Q: Which surface of the target, a DUF2513 domain-containing protein from Betaproteobacteria, does this 85-residue minibinder cover?

Target: MKRDFDLIRIILLEFESRPPSNIPLKFQHDDYDPAIINAHMTLLIEAGLLDGSTHEQINGPKFAFPIGLTWEGHDFLDSIKDPTLWEKAKKNVITPAGGVAFSVLKDWAVSEAKRHLGLP

Starting binder: SAESAELRREAREALRELAREIARLKKAKKKSKKEKKKLKLLRMLRRNLLFMMRLFKMDDPDFQSPEFKQLIRNSIADAKEVLAQ

Modelled complex:
């Protein structure tokens, strides 16, 4: 399964909008298959962007119970929250490379945000 | 609802069977490689089912959905599969 960075951004924004909770988020979106959403939740927890748990199944993929953003999840979201910066990231980084490592995208977004604000 | 009550009953029965087989395997002084693997799977399935049942019992609409109920059913089916091995 190919990572959908638009879906990742949508998920992170949803978690930022929630009040603090220890109850997992049940996220649905008309444009995305629930199986794809679950796969992304699993990846985000394993990458350390979301807090929560993942559970193995015998006859199926892992399923995820995400609870909230981690500190690193907030930092990443802040780097791509601006829609103009996000379109720039997709056009100049994600699309030309055919995808990127998460760490590369994060570093690019932080550098671009600093440049946009006039920071070193 | 009648469906939710039945699902709770089925899950409770599966949890009892999981606990029984886990206890039996733990008492065995020598376990084959296959039995050690079975024990790990049973413990995982019991933990998963207990977690999902805790959410289900909260009576929160998010954890009463057809999709969540089906996840519980899948976990019960996985438990039955491993118990039969």
């Amino acid at each position: 399964m190919k990572r959908d960075f638009d879906l990742i951004r949508i998920i992170l924004l949803e978690f930022e909008s929630r009040p603090p909770s220890n109850i997992p988020l049940k996220f649905q979106h008309d444009d995305y298959d629930p199986a794809i959403i679950n796969a992304h939740m699993t990846l985000l927890i394993e990458a350390g962007l979301l807090d929560g748990s993942t559970h193995e199944q015998i006859n199926g993929p892992k399923f995820a119970f995400p609870i909230g953003l981690t500190w690193e999840g907030h930092d990443f979201l802040d780097s791509i929250k601006d829609p103009t910066l996000w379109e720039k990231a997709k056009k100049n980084v994600i699309t030309p490379a055919g995808g990127v490592a998460f760490s590369v995208l994060k570093d690019w977004a932080v550098s671009e945000a600093k440049r946009h604000l006039g920071l070193p | 609802s009648a469906e939710s009550a039945e699902l709770r009953r089925e899950a409770r029965e599966a949890l009892r069977e999981l606990a029984r087989e886990i206890a039996r395997l733990k008492k065995a002084k020598k376990k084959s490689k296959k039995e050690k693997k079975k024990l790990k799977l049973l413990r995982m399935l019991r933990r998963n089912l207990l977690f999902m049942m805790r959410l289900f019992k909260m009576d929160d609409p998010d954890f009463q959905s057809p999709e969540f109920k089906q996840l519980i059913r899948n976990s019960i089916a996985d438990a039955k599969e491993v118990l039969a091995q």

A: It covers a strand surface bearing H55, F63 and F65, flanked by loops at I23 to K26 and E56 to N59, using its second and third helices and the loop between them. All structures and effects on binding here come from computation, not from experiment.

Q: Binder N48, in helix 2, lies against target H55 and hydrogen-bonds to it and the E56 backbone. What does N48Y do?

A: It is predicted to be strongly deleterious. No reliable binding mode emerges, perhaps because a bulky ring cannot reproduce the compact amide's bonds.

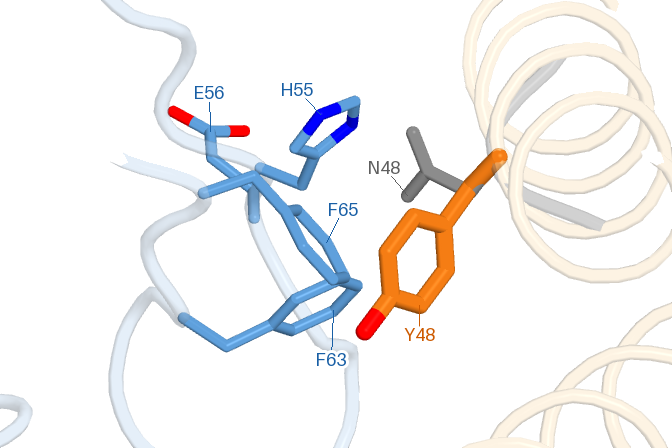
N48Y overlaid on the earlier pose near target H55 and E56, with the old side chain gray, the new orange and target residues blue. Here and below, any dashes link polar atoms that lie close in one sampled model; a bond that most other predictions lack is treated as absent in the text.

Q: Binder F68, in helix 3, rests on target F65. How about F68W?

A: Affinity is expected to fall sharply. The binder's placement becomes uncertain, and the larger ring may not fit.

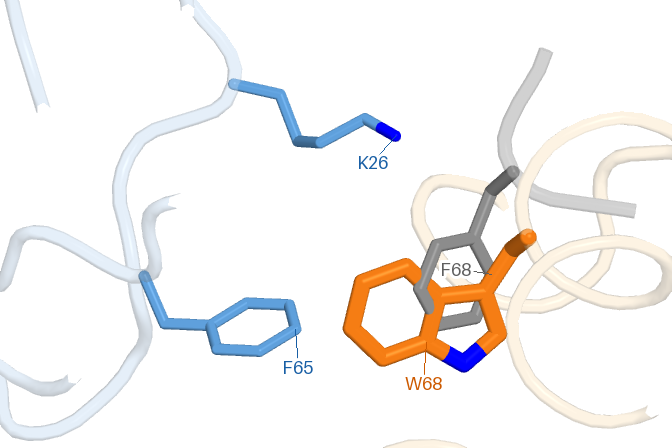
F68W with target K26 and F65.

Q: And F68W together with F51R, replacing a helix 2 ring that contacts target H55 and F65?

A: This mutant underperforms badly in silico, with no dependable pose. F68W does that alone, so arginine's effect is unknown.

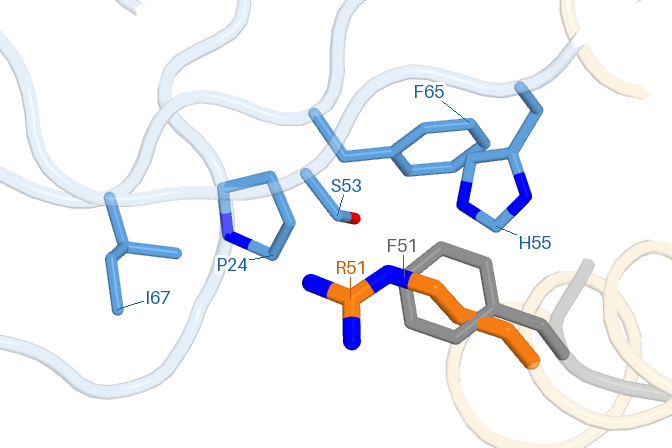
F51R with target P24, H55 and F65.

Q: Binder D78, in helix 3, touches target I58 and hydrogen-bonds to its backbone and to N59. What of D78N?

A: It is predicted to destabilize the complex greatly. The docking is unresolved; since the shape hardly changes, the loop may need a charged hydrogen-bond acceptor.

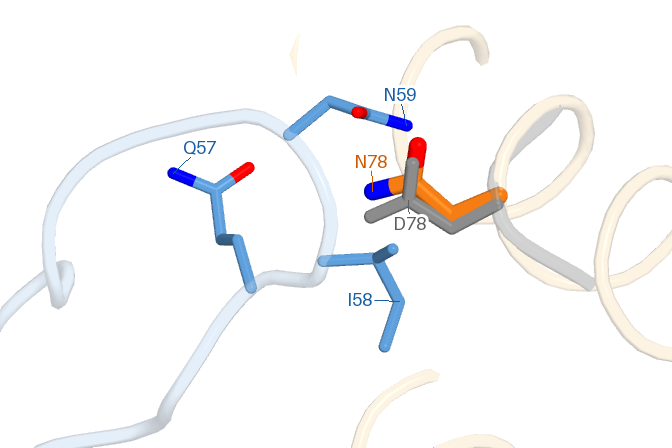
D78N overlaid on the earlier pose near target Q57, I58 and N59.

Q: What if F51M replaces the binder's ring beside target H55 and F65?

A: Binding is predicted to diminish steeply. No convincing arrangement remains, suggesting that a flexible chain cannot stand in for a flat ring here.

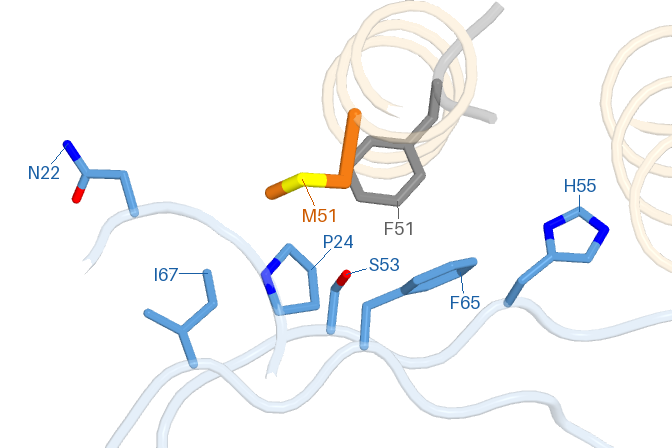
F51M with target P24, H55 and F65.

Q: Binder L71, in helix 3, leans on target F63. How does L71I fare?

A: It underperforms severely in silico and has no trustworthy pose. Isoleucine is equally hydrophobic, so branching nearer the backbone probably spoils the fit or the helix.

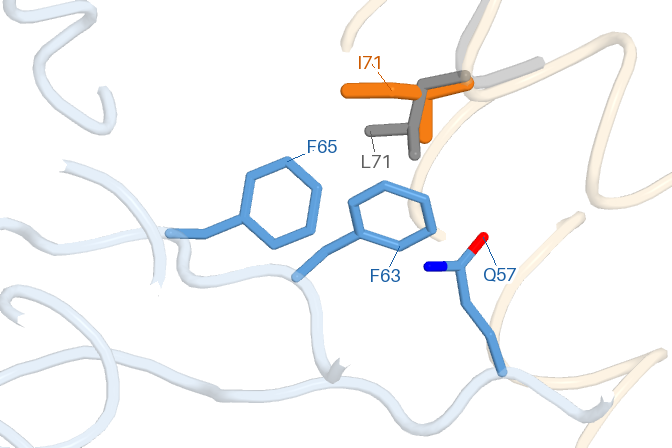
L71I with target Q57, F63 and F65.

Q: What about F68H, at the binder's contact with target F65?

A: It is predicted to be beneficial and becomes the running best. H68 still meets F65, while binder N74 gains a hydrogen bond to target Q57 and binder L41 eases off target I58. Given the tryptophan result, a smaller ring may let the helix settle better.

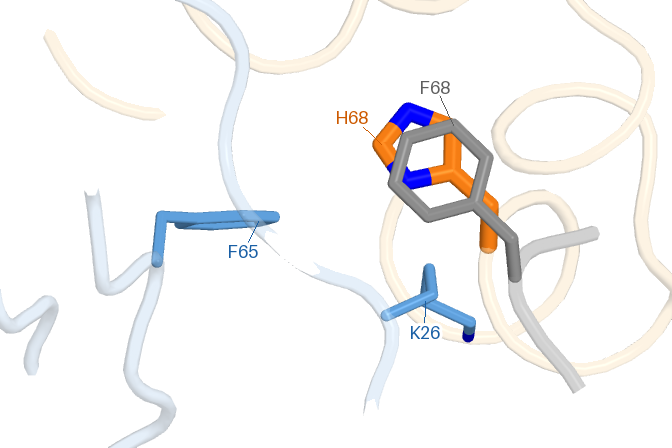
F68H with target K26 and F65.

Q: Binder L55, in helix 2, sits against target P24 and F65. What follows from L55A?

A: A large loss of affinity is expected. The pose is indeterminate, and alanine is probably too short to fill that hydrophobic space.

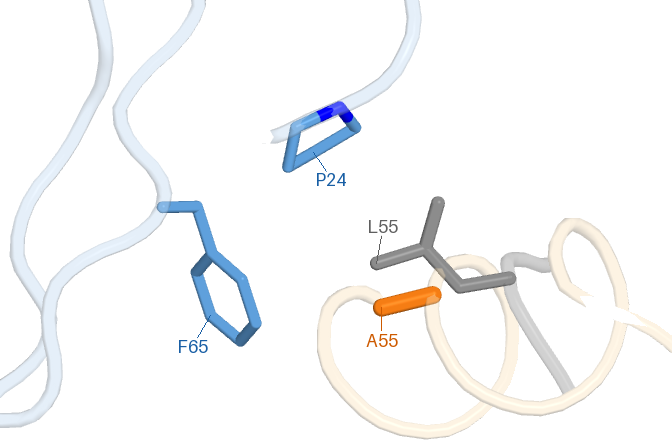
L55A with target P24 and F65.

Q: Binder F51 contacts target H55 and F65, and E67 in helix 3 grazes target K26. What about F51Y with E67D?

A: The pair is predicted to be highly deleterious, leaving no credible pose. The added hydroxyl, the shorter acid or both could be responsible.

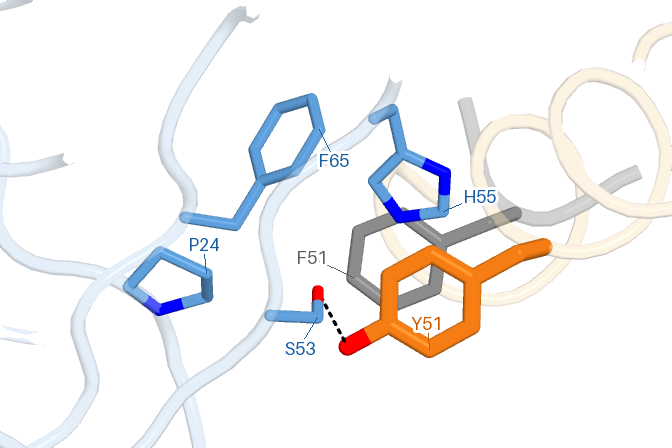
F51Y with target P24, H55 and F65.

Q: Binder M52, in helix 2, lies on target F65. What does M52Q do?

A: It is expected to enhance affinity and joins F68H in the running best. Q52 lies against target H55 and hydrogen-bonds to it, so a polar partner seems to suit that histidine. Binder E67 gains a salt bridge with target K26 and contact with F63, and binder L71 reaches F65. Meanwhile, binder N48 loses its hydrogen bonds and L45 leaves target I58.

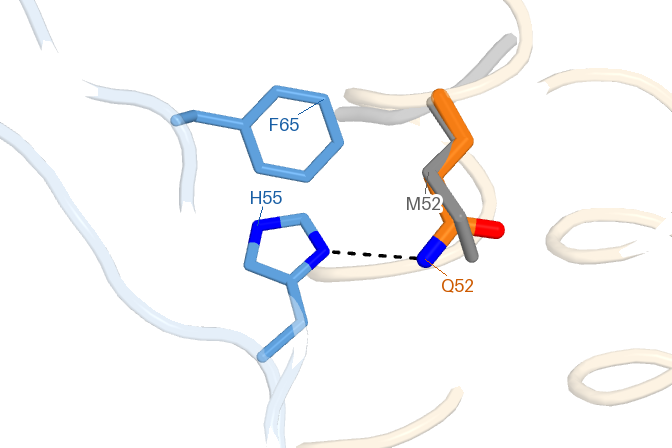
M52Q with target H55 and F65.

Q: Binder L71 now touches target Q57, F63 and F65. And L71E?

A: It is predicted to destabilize the complex severely. No pose is well supported, plausibly because burying a charge against aromatic rings is costly.

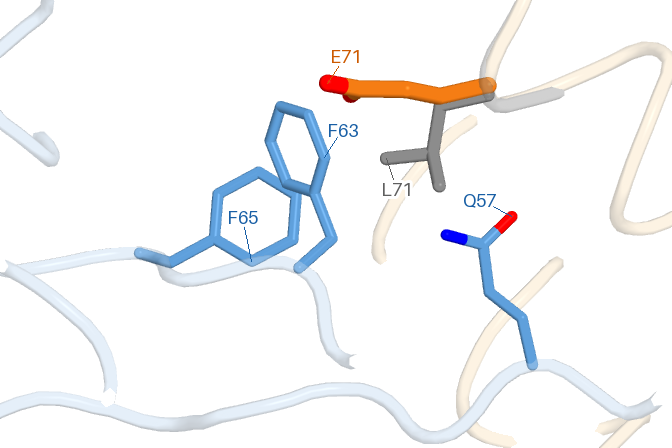
L71E overlaid on the earlier pose near target Q57, F63 and F65.

Q: Binder N48 still rests on target H55. How does N48T compare?

A: It underperforms by a wide margin in silico, without a settled pose. Taken with tyrosine, this suggests that the site needs asparagine's particular size and shape.

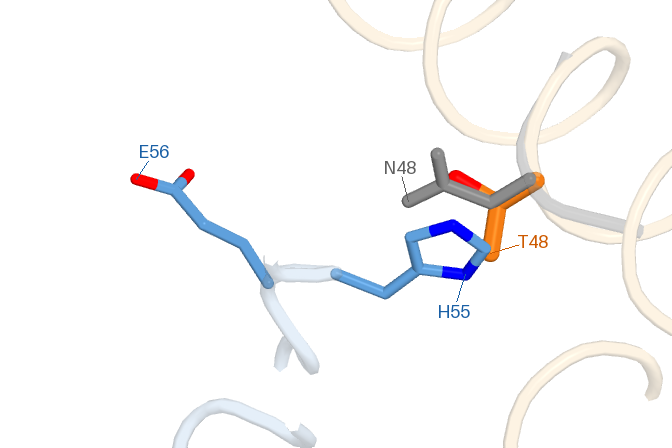
N48T overlaid on the earlier pose near target H55 and E56.

Q: What about D78H, where the binder's aspartate touches target I58 and bonds to its backbone?

A: The prediction is greatly diminished binding, with the placement in doubt. Like asparagine, histidine lacks the negative charge that this loop appears to favor.

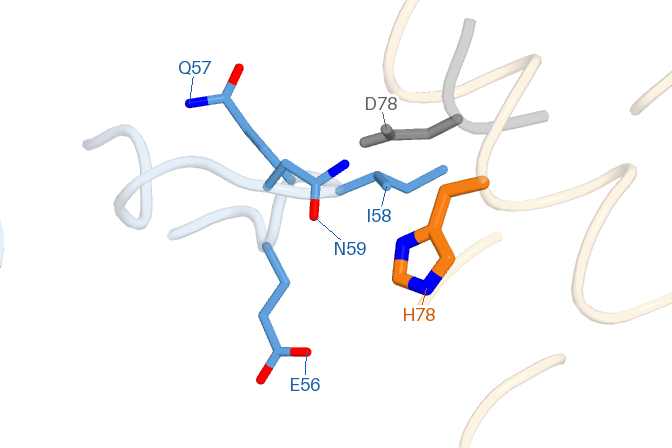
D78H with target Q57, I58 and N59.

Q: Binder A5 in helix 1 and R54 in helix 2 have no consistent target contact. What do A5R and R54K do together?

A: They are predicted to be neutral and are not kept. Neither new residue engages the target, which likely explains this, although binder D78 regains its bond to target N59.

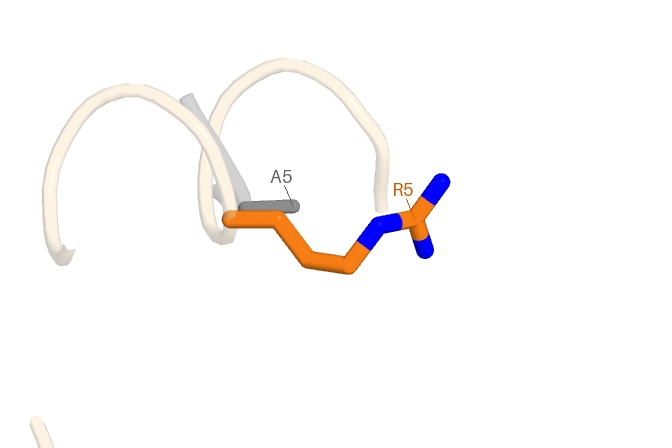
A5R, with no target residue close enough to draw.

Q: Binder D78 and V82, both in helix 3, touch target I58, with D78 bonding to its backbone. How about D78S with V82L?

A: Together they are expected to reduce affinity drastically, and no clear pose survives. Losing the carboxylate fits the other results at 78, but leucine's share is unknown.

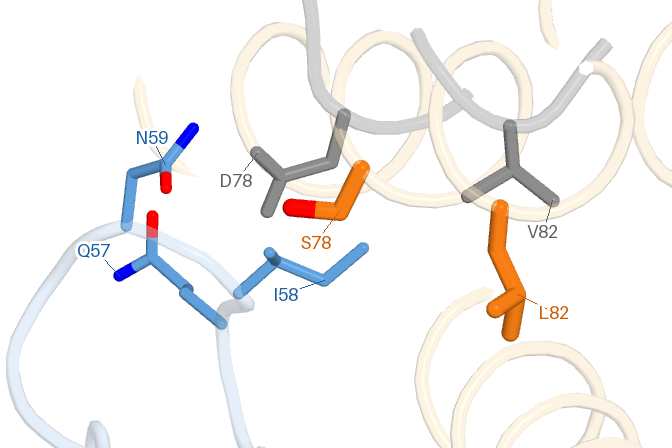
D78S and V82L with target Q57, I58 and N59.

Q: Binder L41 in helix 2 brushes target I58, while L71 meets target Q57, F63 and F65. What of L41I with L71Q?

A: This mutant is predicted to be very deleterious. The binder shifts, I41 still only brushes I58, and Q71 retains just F63. Lost packing at 71 is a plausible cause, though the substitutions are not separated.

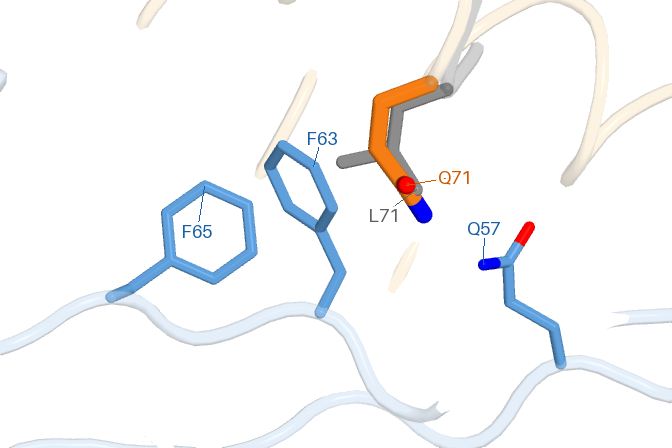
L71Q with target Q57, F63 and F65.

Q: Binder N74, in helix 3, hydrogen-bonds to target Q57. What happens with N74F?

A: It underperforms in silico. F74 only skims Q57, apparently giving up the hydrogen bond for little packing in return.

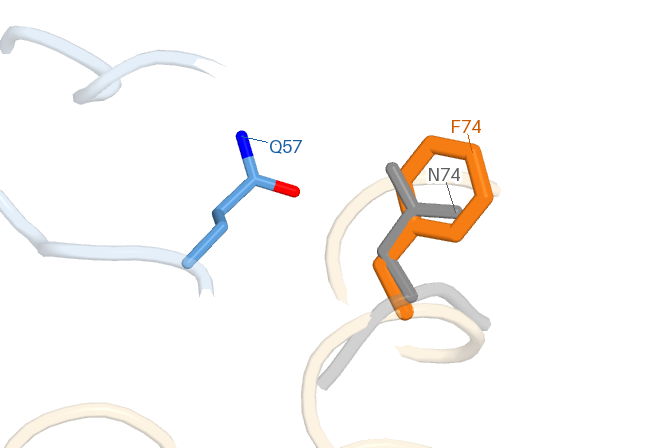
N74F with target Q57.

Q: Suppose L41D is paired with F51Y, at the binder's glancing contact with target I58 and its ring against H55 and F65?

A: The pair is predicted to boost binding, and both enter the running best. D41 settles against I58, and Y51 keeps both ring contacts. Binder L45 returns to I58, while N48 and D78 recover hydrogen bonds to the target's E56 backbone and N59. A closer fit along that loop may be the reason, but neither substitution can be credited alone. Tyrosine is evidently tolerated here, so its earlier result may reflect E67D or the absence of Q52.

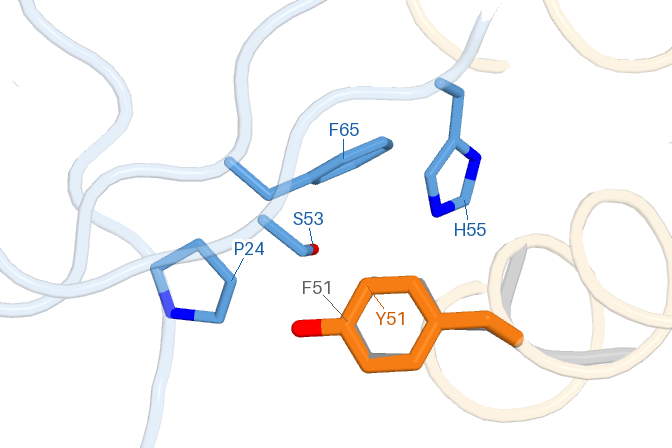
F51Y with target P24, H55 and F65.

Q: The binder's loop residue F63 contacts target I23, P24 and K26, and its E81 in helix 3 hydrogen-bonds to target N59. What about F63Y with E81D?

A: They are expected to reduce affinity and are dropped. Y63 gains a hydrogen bond to the P24 backbone and stays against P24 and K26, but loses I23; D81 still bonds to N59. The lost packing may outweigh the new bond, though the shorter acid could contribute.

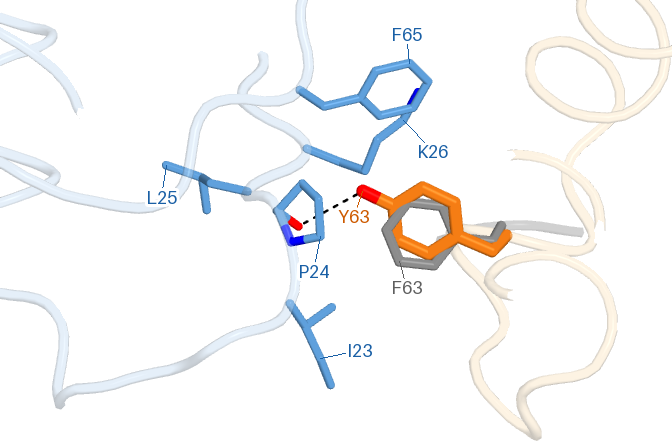
F63Y with target I23, P24 and K26.

Q: Which design is best overall?

A: The one carrying L41D, F51Y, M52Q and F68H, which far outperforms the start in silico and has a confidently modelled interface.

Final binder: SAESAELRREAREALRELAREIARLKKAKKKSKKEKKKLKDLRMLRRNLLYQMRLFKMDDPDFQSPEHKQLIRNSIADAKEVLAQ

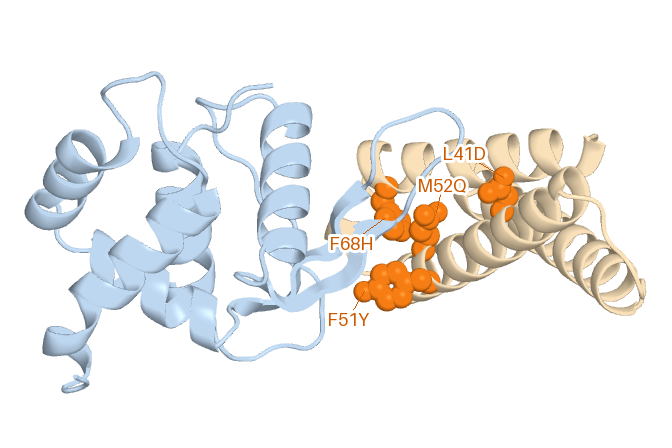
The final complex, with the target pale blue, the binder pale orange and side chains that differ from the start as orange spheres.

Q: What does this target want from a binder?

A: Around target F63 and F65, the predictions favor close packing: leucines at binder positions 55 and 71, an aromatic ring at 51 and a small ring, histidine, at 68. At target H55 they favor amides, binder N48 and Q52.

Along the target's Q57 to N59 loop, they favor aspartate at binder 78 and asparagine over phenylalanine at 74. Binder D41, L45 and V82 surround target I58, and E81 bonds to N59, though their individual contributions are unknown. On the other flank, binder F63 covers target I23 and P24, and E67 pairs with K26.

The predictions argue against bulk at binder 48 or 68, a shorter side chain at 55, methionine at 51, charge at 71 and loss of the carboxylate at 78. Even conservative substitutions such as L71I and D78N carry large predicted costs.